Mutating a nanobody against the pyocin activator PrtN

The target is pyocin activator protein PrtN from Gammaproteobacteria, possibly a single domain of it: MNTAFLLMAQFNKAIVPLDEICKTYFGLESRTAQNYAKAGRLPVAAFRTGSSNKAPWLVNITDLAEYLDKQRDAAKQDQINVA

The starting binder is a 126-residue nanobody: QVQLVESGGGLVQAGGSLRLSCAVSGRTSSVYTAGWFRQAPGKEREFVAGIEWRSGTTYVADSAKGRFTISRDNAKNSVYLQMDSLKPEDTALYYCAAMALSPVPSPYGPVYELYWGQGTQVTVSS

This is the structural model for those sequences.
């Protein structure tokens, strides 16, 4: 839960636009991230709240936090396995 | 739905100590994590320390490790920050914050909300 706490403090909202987070956390430029969201290829669920194809893609900050924790844990295990 | 009230700030000499308190009220059963952030003039707000409400697991920022201790009083629904060996660079407005589960249902999964206190000033003179 600490990762979610820190992220929520950083963004000051529970639901964030994909465009605000995609480069930092997924290494994707906005256009690519939107295409991945549409294709269901993002590692975290992204969604829209409207019927417009111009509505922003959104991510629940807690889902992002869980993904980041899993990536950190996997990286720690890889370090152990390589040793 | 969750209210936070800080206290315990003030003026203290370098090397001194202060204990900040944060009283948590309202829907306290929905709180998952609470902690402290600080903001000095002209700087971005930064994390200081956090505590998981049920497990008691604590997290302290590198800048505060070995000097600051976060704790929770189960009976009083209060969170404390014990600040020892204070330095002038610790001067800031200190905010208590809590992450709590939103009471509003969401089709996008559980939604958490972040609540902030008003802040309490800590000033460390050289």
């Amino acid at each position: 839960m600490n990762t979610a706490f820190l992220l929520m403090a950083q963004f000051n909202k529970a639901i964030v636009p994909l465009d605000e987070i995609c480069k930092t956390y997924f290494g994707l430029e906005s256009r690519t991230a939107q295409n991945y969201a549409k294709a269901g290829r993002l590692p975290v669920a992204a969604f829209r709240t409207g019927s417009s194809n111009k509505a922003p893609w959104l991510v629940n900050i807690t889902d992002l936090a869980e993904y980041l924790d899993k990536q950190r844990d996997a990286a720690k295990q890889d370090q152990i396995n390589v040793a | 739905q969750v209210q936070l009230v800080e206290s315990g700030g003030g003026l203290v000499q370098a090397g001194g100590s202060l204990r900040l308190s944060c009283a948590v009220s309202g829907r306290t059963s929905s709180v998952y994590t609470a902690g402290w952030f600080r903001q000095a003039p002209g700087k971005e707000r930064e994390f200081v320390a956090g505590i998981e409400w049920r497990s008691g697991t604590t997290y302290v920022a590198d800048s505060a490790k070995g000097r600051f201790t976060i704790s929770r009083d189960n009976a009083k629904n209060s969170v404390y920050l014990q600040m020892d060996s204070l330095k002038p660079e610790d001067t800031a407005l200190y905010y208590c914050a809590a992450m709590a589960l939103s009471p509003v249902p969401s089709p996008y999964g559980p939604v958490y909300e972040l609540y902030w206190g008003q802040g309490t000033q800590v000033t460390v003179s050289s």

Residues are numbered sequentially along each chain, not by an antibody scheme. The site centers on the target's N-terminus: Met1 and a helix carrying Asn2, Ala4, Phe5, Leu6, Met8 and Ala9. The binder covers this largely nonpolar surface with its three CDR loops and part of its framework, while CDR3 also reaches the target's Phe47, Thr49, Asn60 and Thr62.

All structures and mutational effects here come from computational prediction, not measurement. Each variant is built on, and compared with, the best design so far, called the reference.

Variant 1. Y59L with V111A is predicted to destabilize the complex. In the reference, Tyr59 of CDR2 rests against the target's Asn2, and Val111 of CDR3 grazes its Ala14 and Asn60. Both side chains shrink, but the variant cannot be placed reliably on the target, so the cause is unresolved.

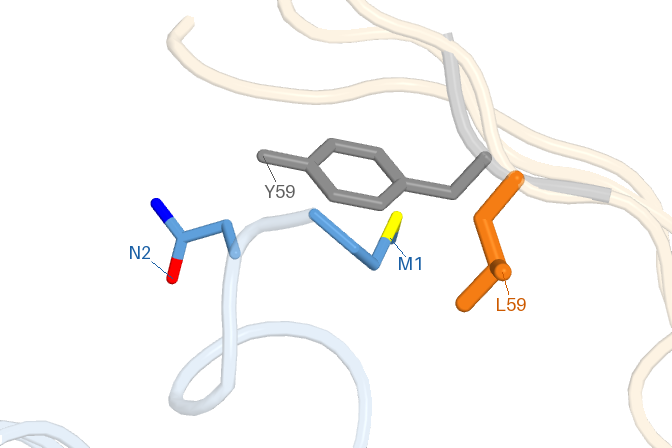
Y59L near the target's Met1 and Asn2, with the old side chain in gray, the new one in orange and target residues in blue. The close-ups each come from a single predicted structure, whose polar contacts are dashed; the text follows the consensus of the predictions, so the two can differ.

Variant 2. A34P with Y108W ranks lower. Trp108 keeps the tyrosine's contacts with the target's Phe47 and Thr49, and Pro34 in CDR1, like alanine, only brushes target Phe5. Elsewhere, the binder's Tyr112 loses target Met1. The larger ring finds no new partner, and proline may strain the backbone.

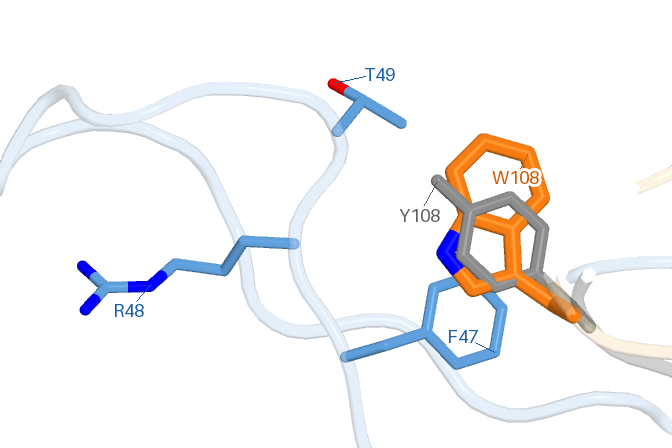
Y108W beside the target's Phe47, Arg48 and Thr49.

Variant 3. Y108H with G109V is computed to be unfavorable. The smaller, more polar His108 gives up the target's Phe47 and Thr49, while Val109 stays as marginal to target Asn60 as glycine is. The binder's Met99 and Tyr112 also lose target Met1, and its framework Phe47 loses target Phe5, suggesting a wider shift in the fit.

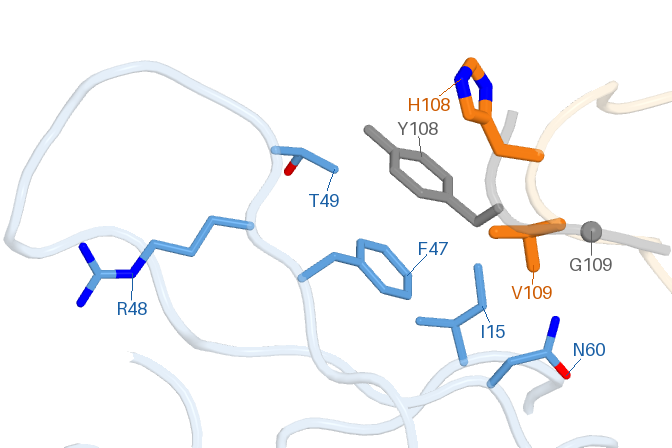
Y108H and G109V with the target's Ile15, Phe47, Thr49 and Asn60.

Variant 4. Y59N with M99Y ranks far lower. In the reference, Met99 of CDR3 lies among the target's Met1, Ala4, Phe5 and Met8. No dependable binding mode emerges for the variant. A rigid ring may not fit where flexible methionine does, though Tyr59, which meets target Asn2, is replaced too.

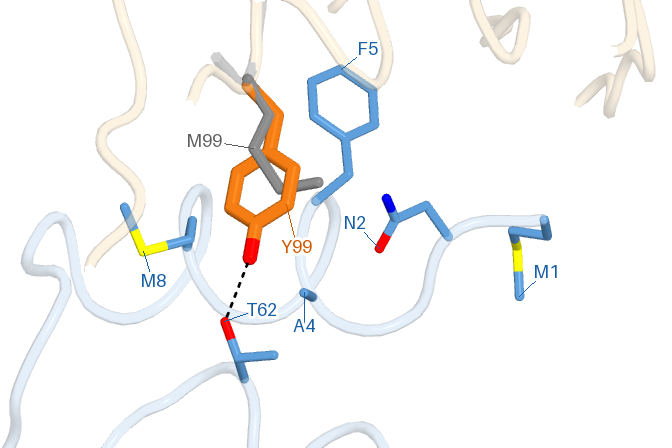
M99Y among the target's Met1, Ala4, Phe5 and Met8.

Variant 5. V111M with Y112N underperforms in silico, and its placement is uncertain. Val111 is peripheral, but Tyr112 covers the target's Met1, Met8 and Thr62 in the reference. A small polar amide is plausibly a poor partner for that mostly nonpolar patch.

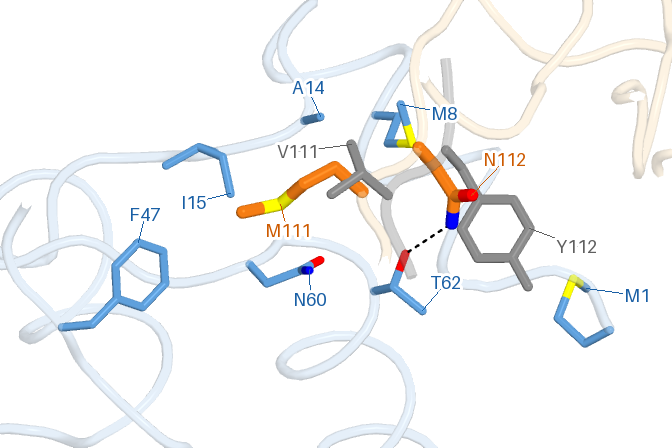
Y112N and V111M near the target's Met1, Met8, Ala14, Ile15 and Thr62.

Variant 6. G109R with Y112E is predicted to be strongly deleterious, and no trustworthy arrangement is found. Glutamate would bring a charge to the target methionines that Tyr112 covers. Arginine adds bulk near target Asn60 and removes glycine's backbone freedom. Either could be costly.

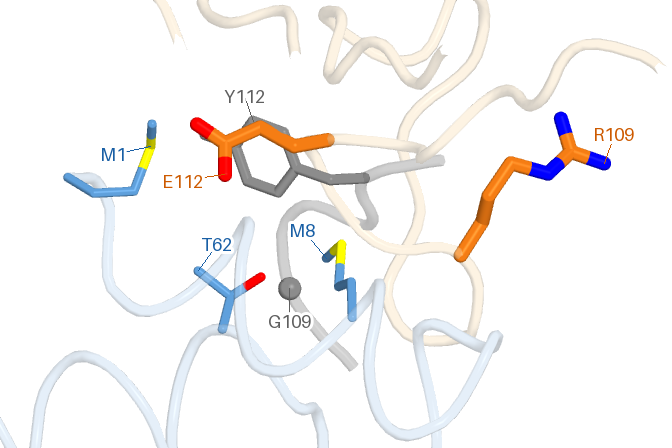
Y112E and G109R with the target's Met1, Met8 and Thr62.

Variant 7. M99I with V111S ranks lower, again without a reliable docking. Isoleucine is hydrophobic but branches near the backbone, so it may not follow methionine's path between the target's Met1, Phe5 and Met8. Serine also removes nonpolar surface near target Ala14, which prevents a clean attribution.

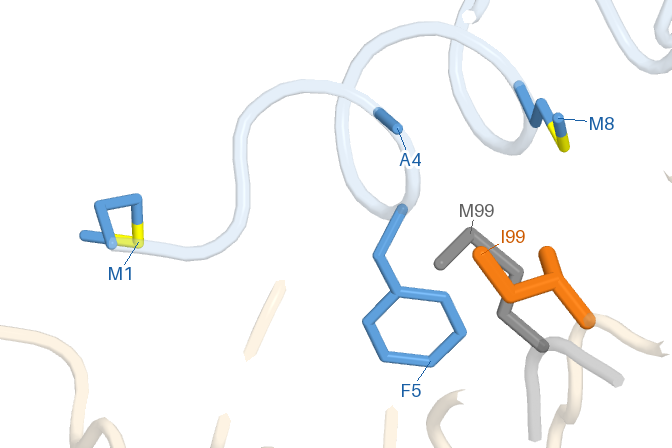
M99I facing the target's Met1, Ala4, Phe5 and Met8.

Variant 8. Y32R with E52V is predicted to be neutral. Arg32 in CDR1 loses the tyrosine's contact with target Met1, while Val52 in CDR2 settles against that residue, which glutamate only skims. The binder's Phe47 also slips off target Phe5. The gain and losses may cancel, and the reference stays.

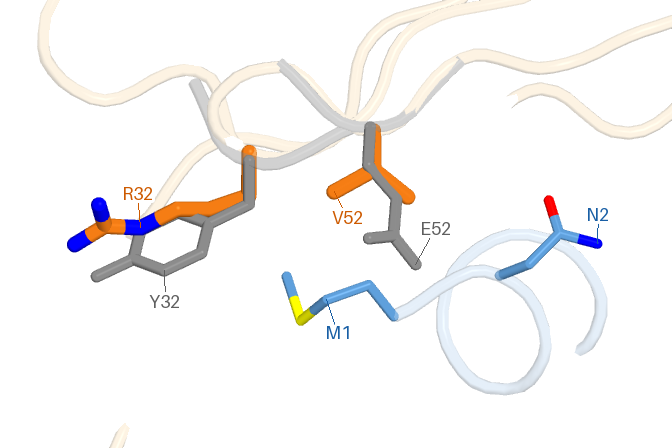
E52V and Y32R around the target's Met1 and Asn2.

Variant 9. A34L with M99Y is computed to be highly unfavorable, with no credible pose. Leucine may crowd the tight spot near target Phe5 that Ala34 occupies. Still, M99Y now accompanies a large drop with two different partners, which suggests that tyrosine fits the target's helix poorly here.

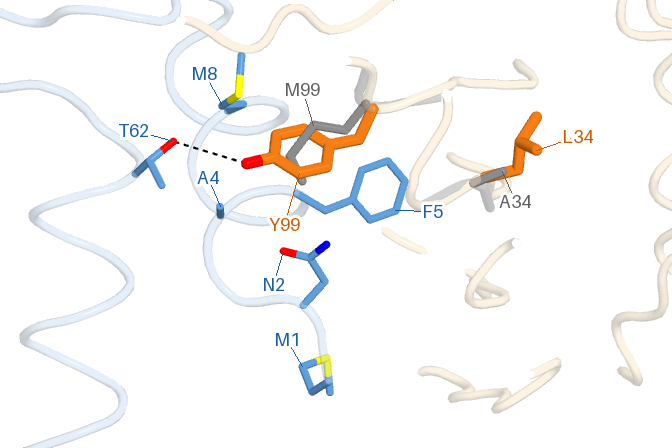
M99Y and A34L near the target's Met1, Phe5 and Met8.

Variant 10. Y108I with V111L ranks about level with the reference, which is retained. Ile108 holds the target's Phe47 but not Thr49, and Leu111 lightly touches target Ile15 and Asn60 instead of Ala14 and Asn60. Position 108 apparently can manage with a nonpolar side chain that has no ring.

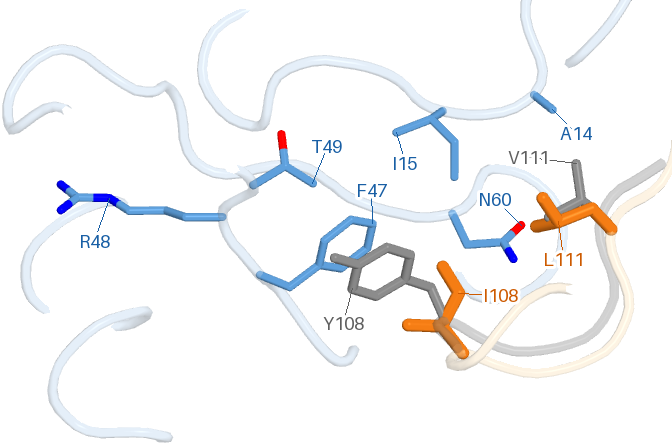
Y108I and V111L with the target's Ala14, Ile15, Phe47, Thr49 and Asn60.

Variant 11. V111I with L114M is predicted to stabilize the complex and becomes the reference. Isoleucine's extra carbon turns a glancing contact into real packing against the target's Ala14 and Ile15. Met114 keeps leucine's partners, target Phe5, Met8 and Ala9, although the binder's Tyr112 loses Met8. The new contacts point to Ile111, but methionine's flexibility may also help.

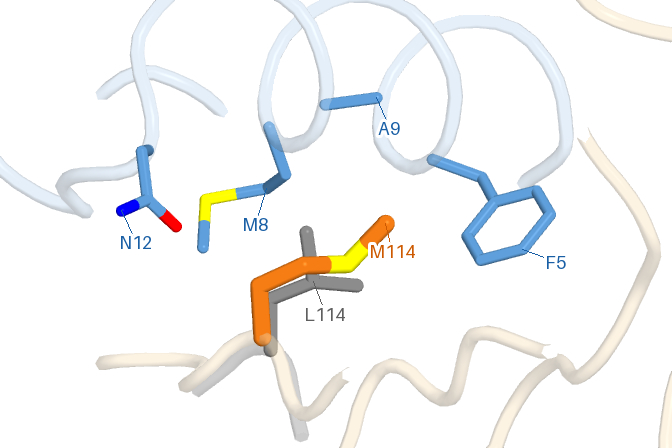
L114M against the target's Phe5, Met8, Ala9 and Asn12.

Variant 12. Y32D with Y59H outperforms the reference in silico, and both mutations carry forward. Asp32 keeps the contact with target Met1 and adds a hydrogen bond to its backbone, a natural role for a short carboxylate at a chain's N-terminus. His59 meets target Asn2 as tyrosine does. The added bond is a likely contributor, though it is not tested alone.

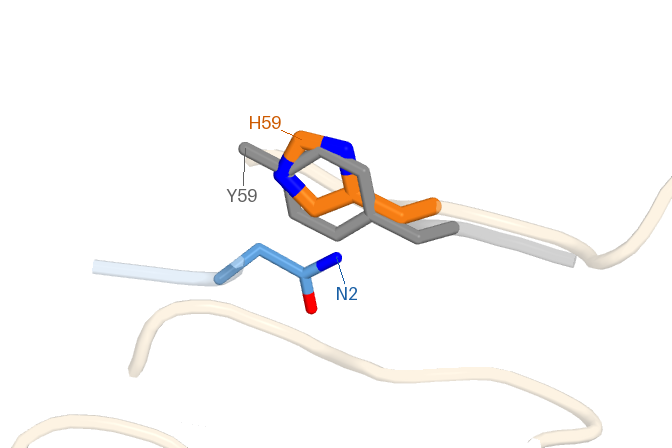
Y59H next to the target's Asn2.

Variant 13. T33D with E113D is predicted to be deleterious. In the current reference, Thr33 hydrogen-bonds to the backbone of target Met1 and lies against Phe5. Asp33 bonds to target Asn2 instead and puts a charge beside the Phe5 ring, probably a poor exchange. The binder's Phe47 loses that ring, while position 113 remains at the fringe of target Met8.

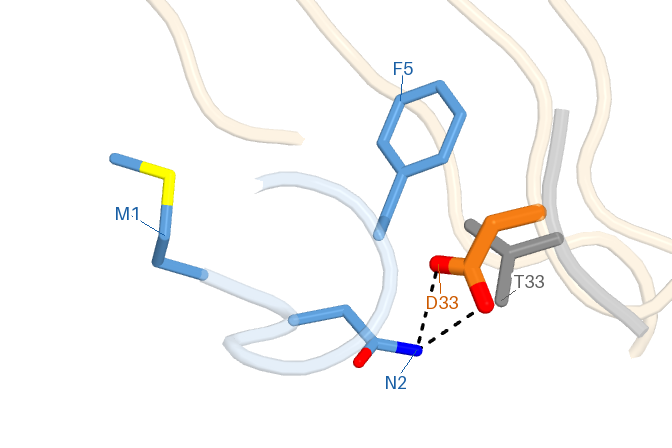
T33D with the target's Met1, Asn2 and Phe5.

Variant 14. A98W with M99S is predicted to destabilize the complex severely, leaving its geometry uncertain. Serine is too short to replace methionine against the target's Met1, Ala4, Phe5 and Met8. Tryptophan may also be too large for the place where Ala98 just reaches target Phe5.

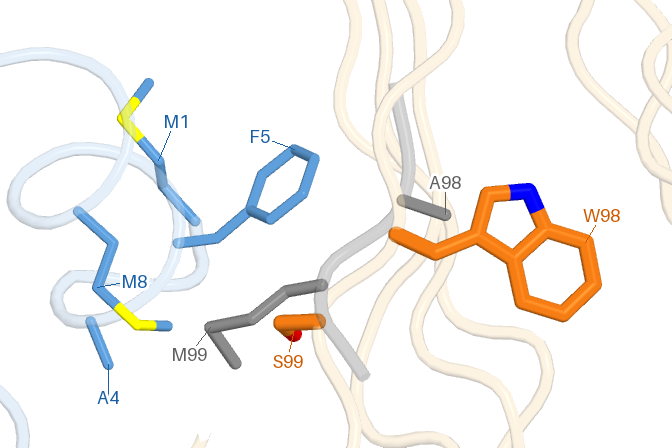
M99S and A98W near the target's Met1, Ala4, Phe5 and Met8.

Variant 15. T33F with E52R underperforms in silico. Phe33 contacts the target's Asn2 and Phe5 but has no hydroxyl to bond with the Met1 backbone. Arg52 loses glutamate's faint contact with Met1 and only brushes Asn2. As in variant 13, a lower rank accompanies the loss of Thr33's hydrogen bond.

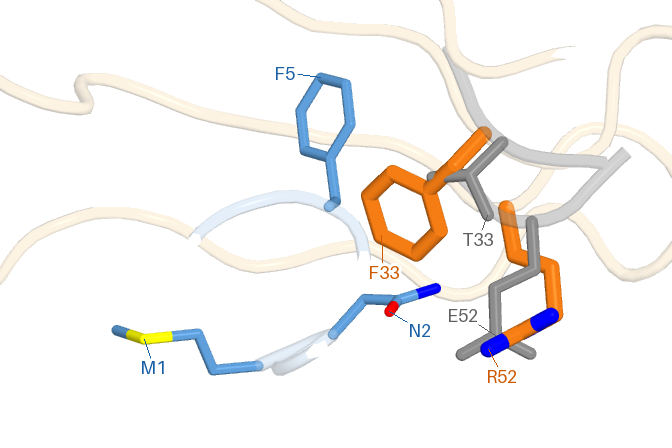
T33F and E52R around the target's Met1, Asn2 and Phe5.

Variant 16. H59L with Y112V is computed to be favorable and becomes the reference. Leu59 maintains the contact with target Asn2, so the leucine of variant 1 is tolerated in this background. Val112 keeps target Thr62 and trades Met1 for Met8. The binder's Thr33 and Glu52 now press against Met1, and Glu52 hydrogen-bonds to the Asn2 backbone. A compact nonpolar residue at 112 may let the target's N-terminus settle toward CDR1 and CDR2.

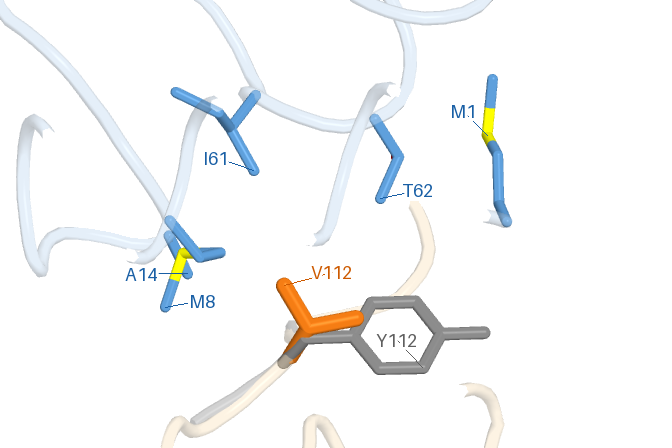
Y112V with the target's Met1, Met8 and Thr62.

Variant 17. G50A with E52F ranks far lower. Ala50 makes firmer contact with target Phe5 than glycine does, and Phe52 lies against target Met1 and Asn2. However, Glu52's bond to the Asn2 backbone disappears, Asp32 and Thr33 lose their bonds to the Met1 backbone, and Thr33 stops packing against Met1. The added bulk seems to disrupt the polar grip on the N-terminus.

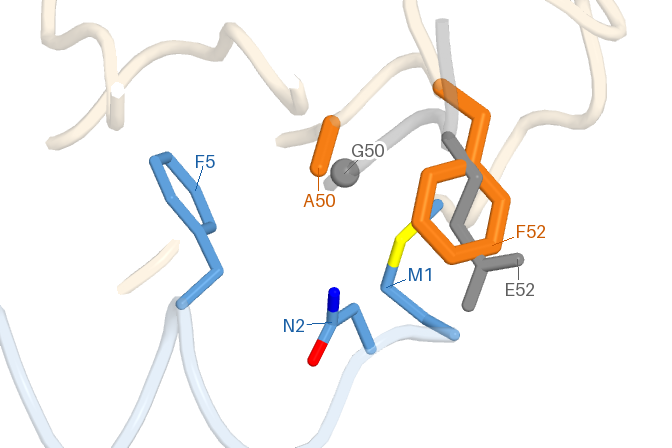
E52F and G50A beside the target's Met1, Asn2 and Phe5.

The best design is variant 16, which carries Y32D, Y59L, V111I, Y112V and L114M. It ranks far above the starting nanobody, and its interface is predicted with confidence.

Its sequence is: QVQLVESGGGLVQAGGSLRLSCAVSGRTSSVDTAGWFRQAPGKEREFVAGIEWRSGTTLVADSAKGRFTISRDNAKNSVYLQMDSLKPEDTALYYCAAMALSPVPSPYGPIVEMYWGQGTQVTVSS

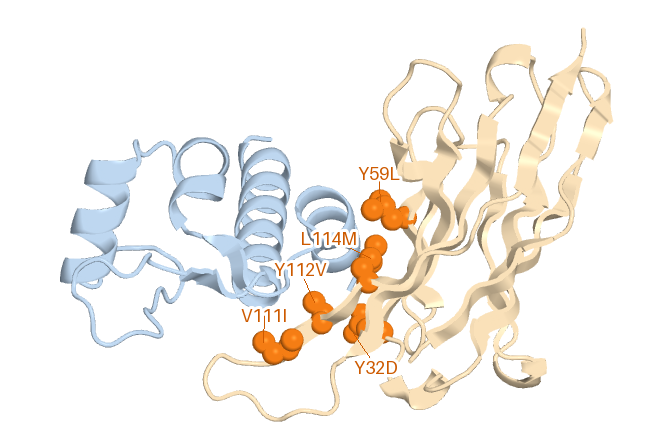
The whole final complex, with the target in pale blue, the binder in pale orange and side chains that differ from the start as orange spheres.

The predictions favor a hydrophobic cover for the target's N-terminal helix, around Phe5, Met8 and Ala9. The binder supplies it with Phe37, Phe47, Ala97, Met99, Met114 and Trp116. Flexible, unbranched Met99 looks especially worth keeping: every variant replacing it ranks lower, although each carries a second mutation.

At the target's Met1 and Asn2, the predictions favor modest polar side chains that bond to the backbone, namely the binder's Asp32, Thr33 and Glu52, with Leu59 alongside. Along the rest of CDR3 they favor nonpolar contact: Tyr108 on the target's Phe47 and Thr49, Ile111 on its Ile15, and Val112 on its Met8 and Thr62. The backbones of Tyr108 and Pro110 add hydrogen bonds to target Asn60.

Because mutations come in pairs, the cautions are inferences. They are to avoid small polar or charged residues at binder position 112, extra bulk at 34, 50, 98 and 109, and any gain in packing that costs the hydrogen bonds to the target's N-terminus.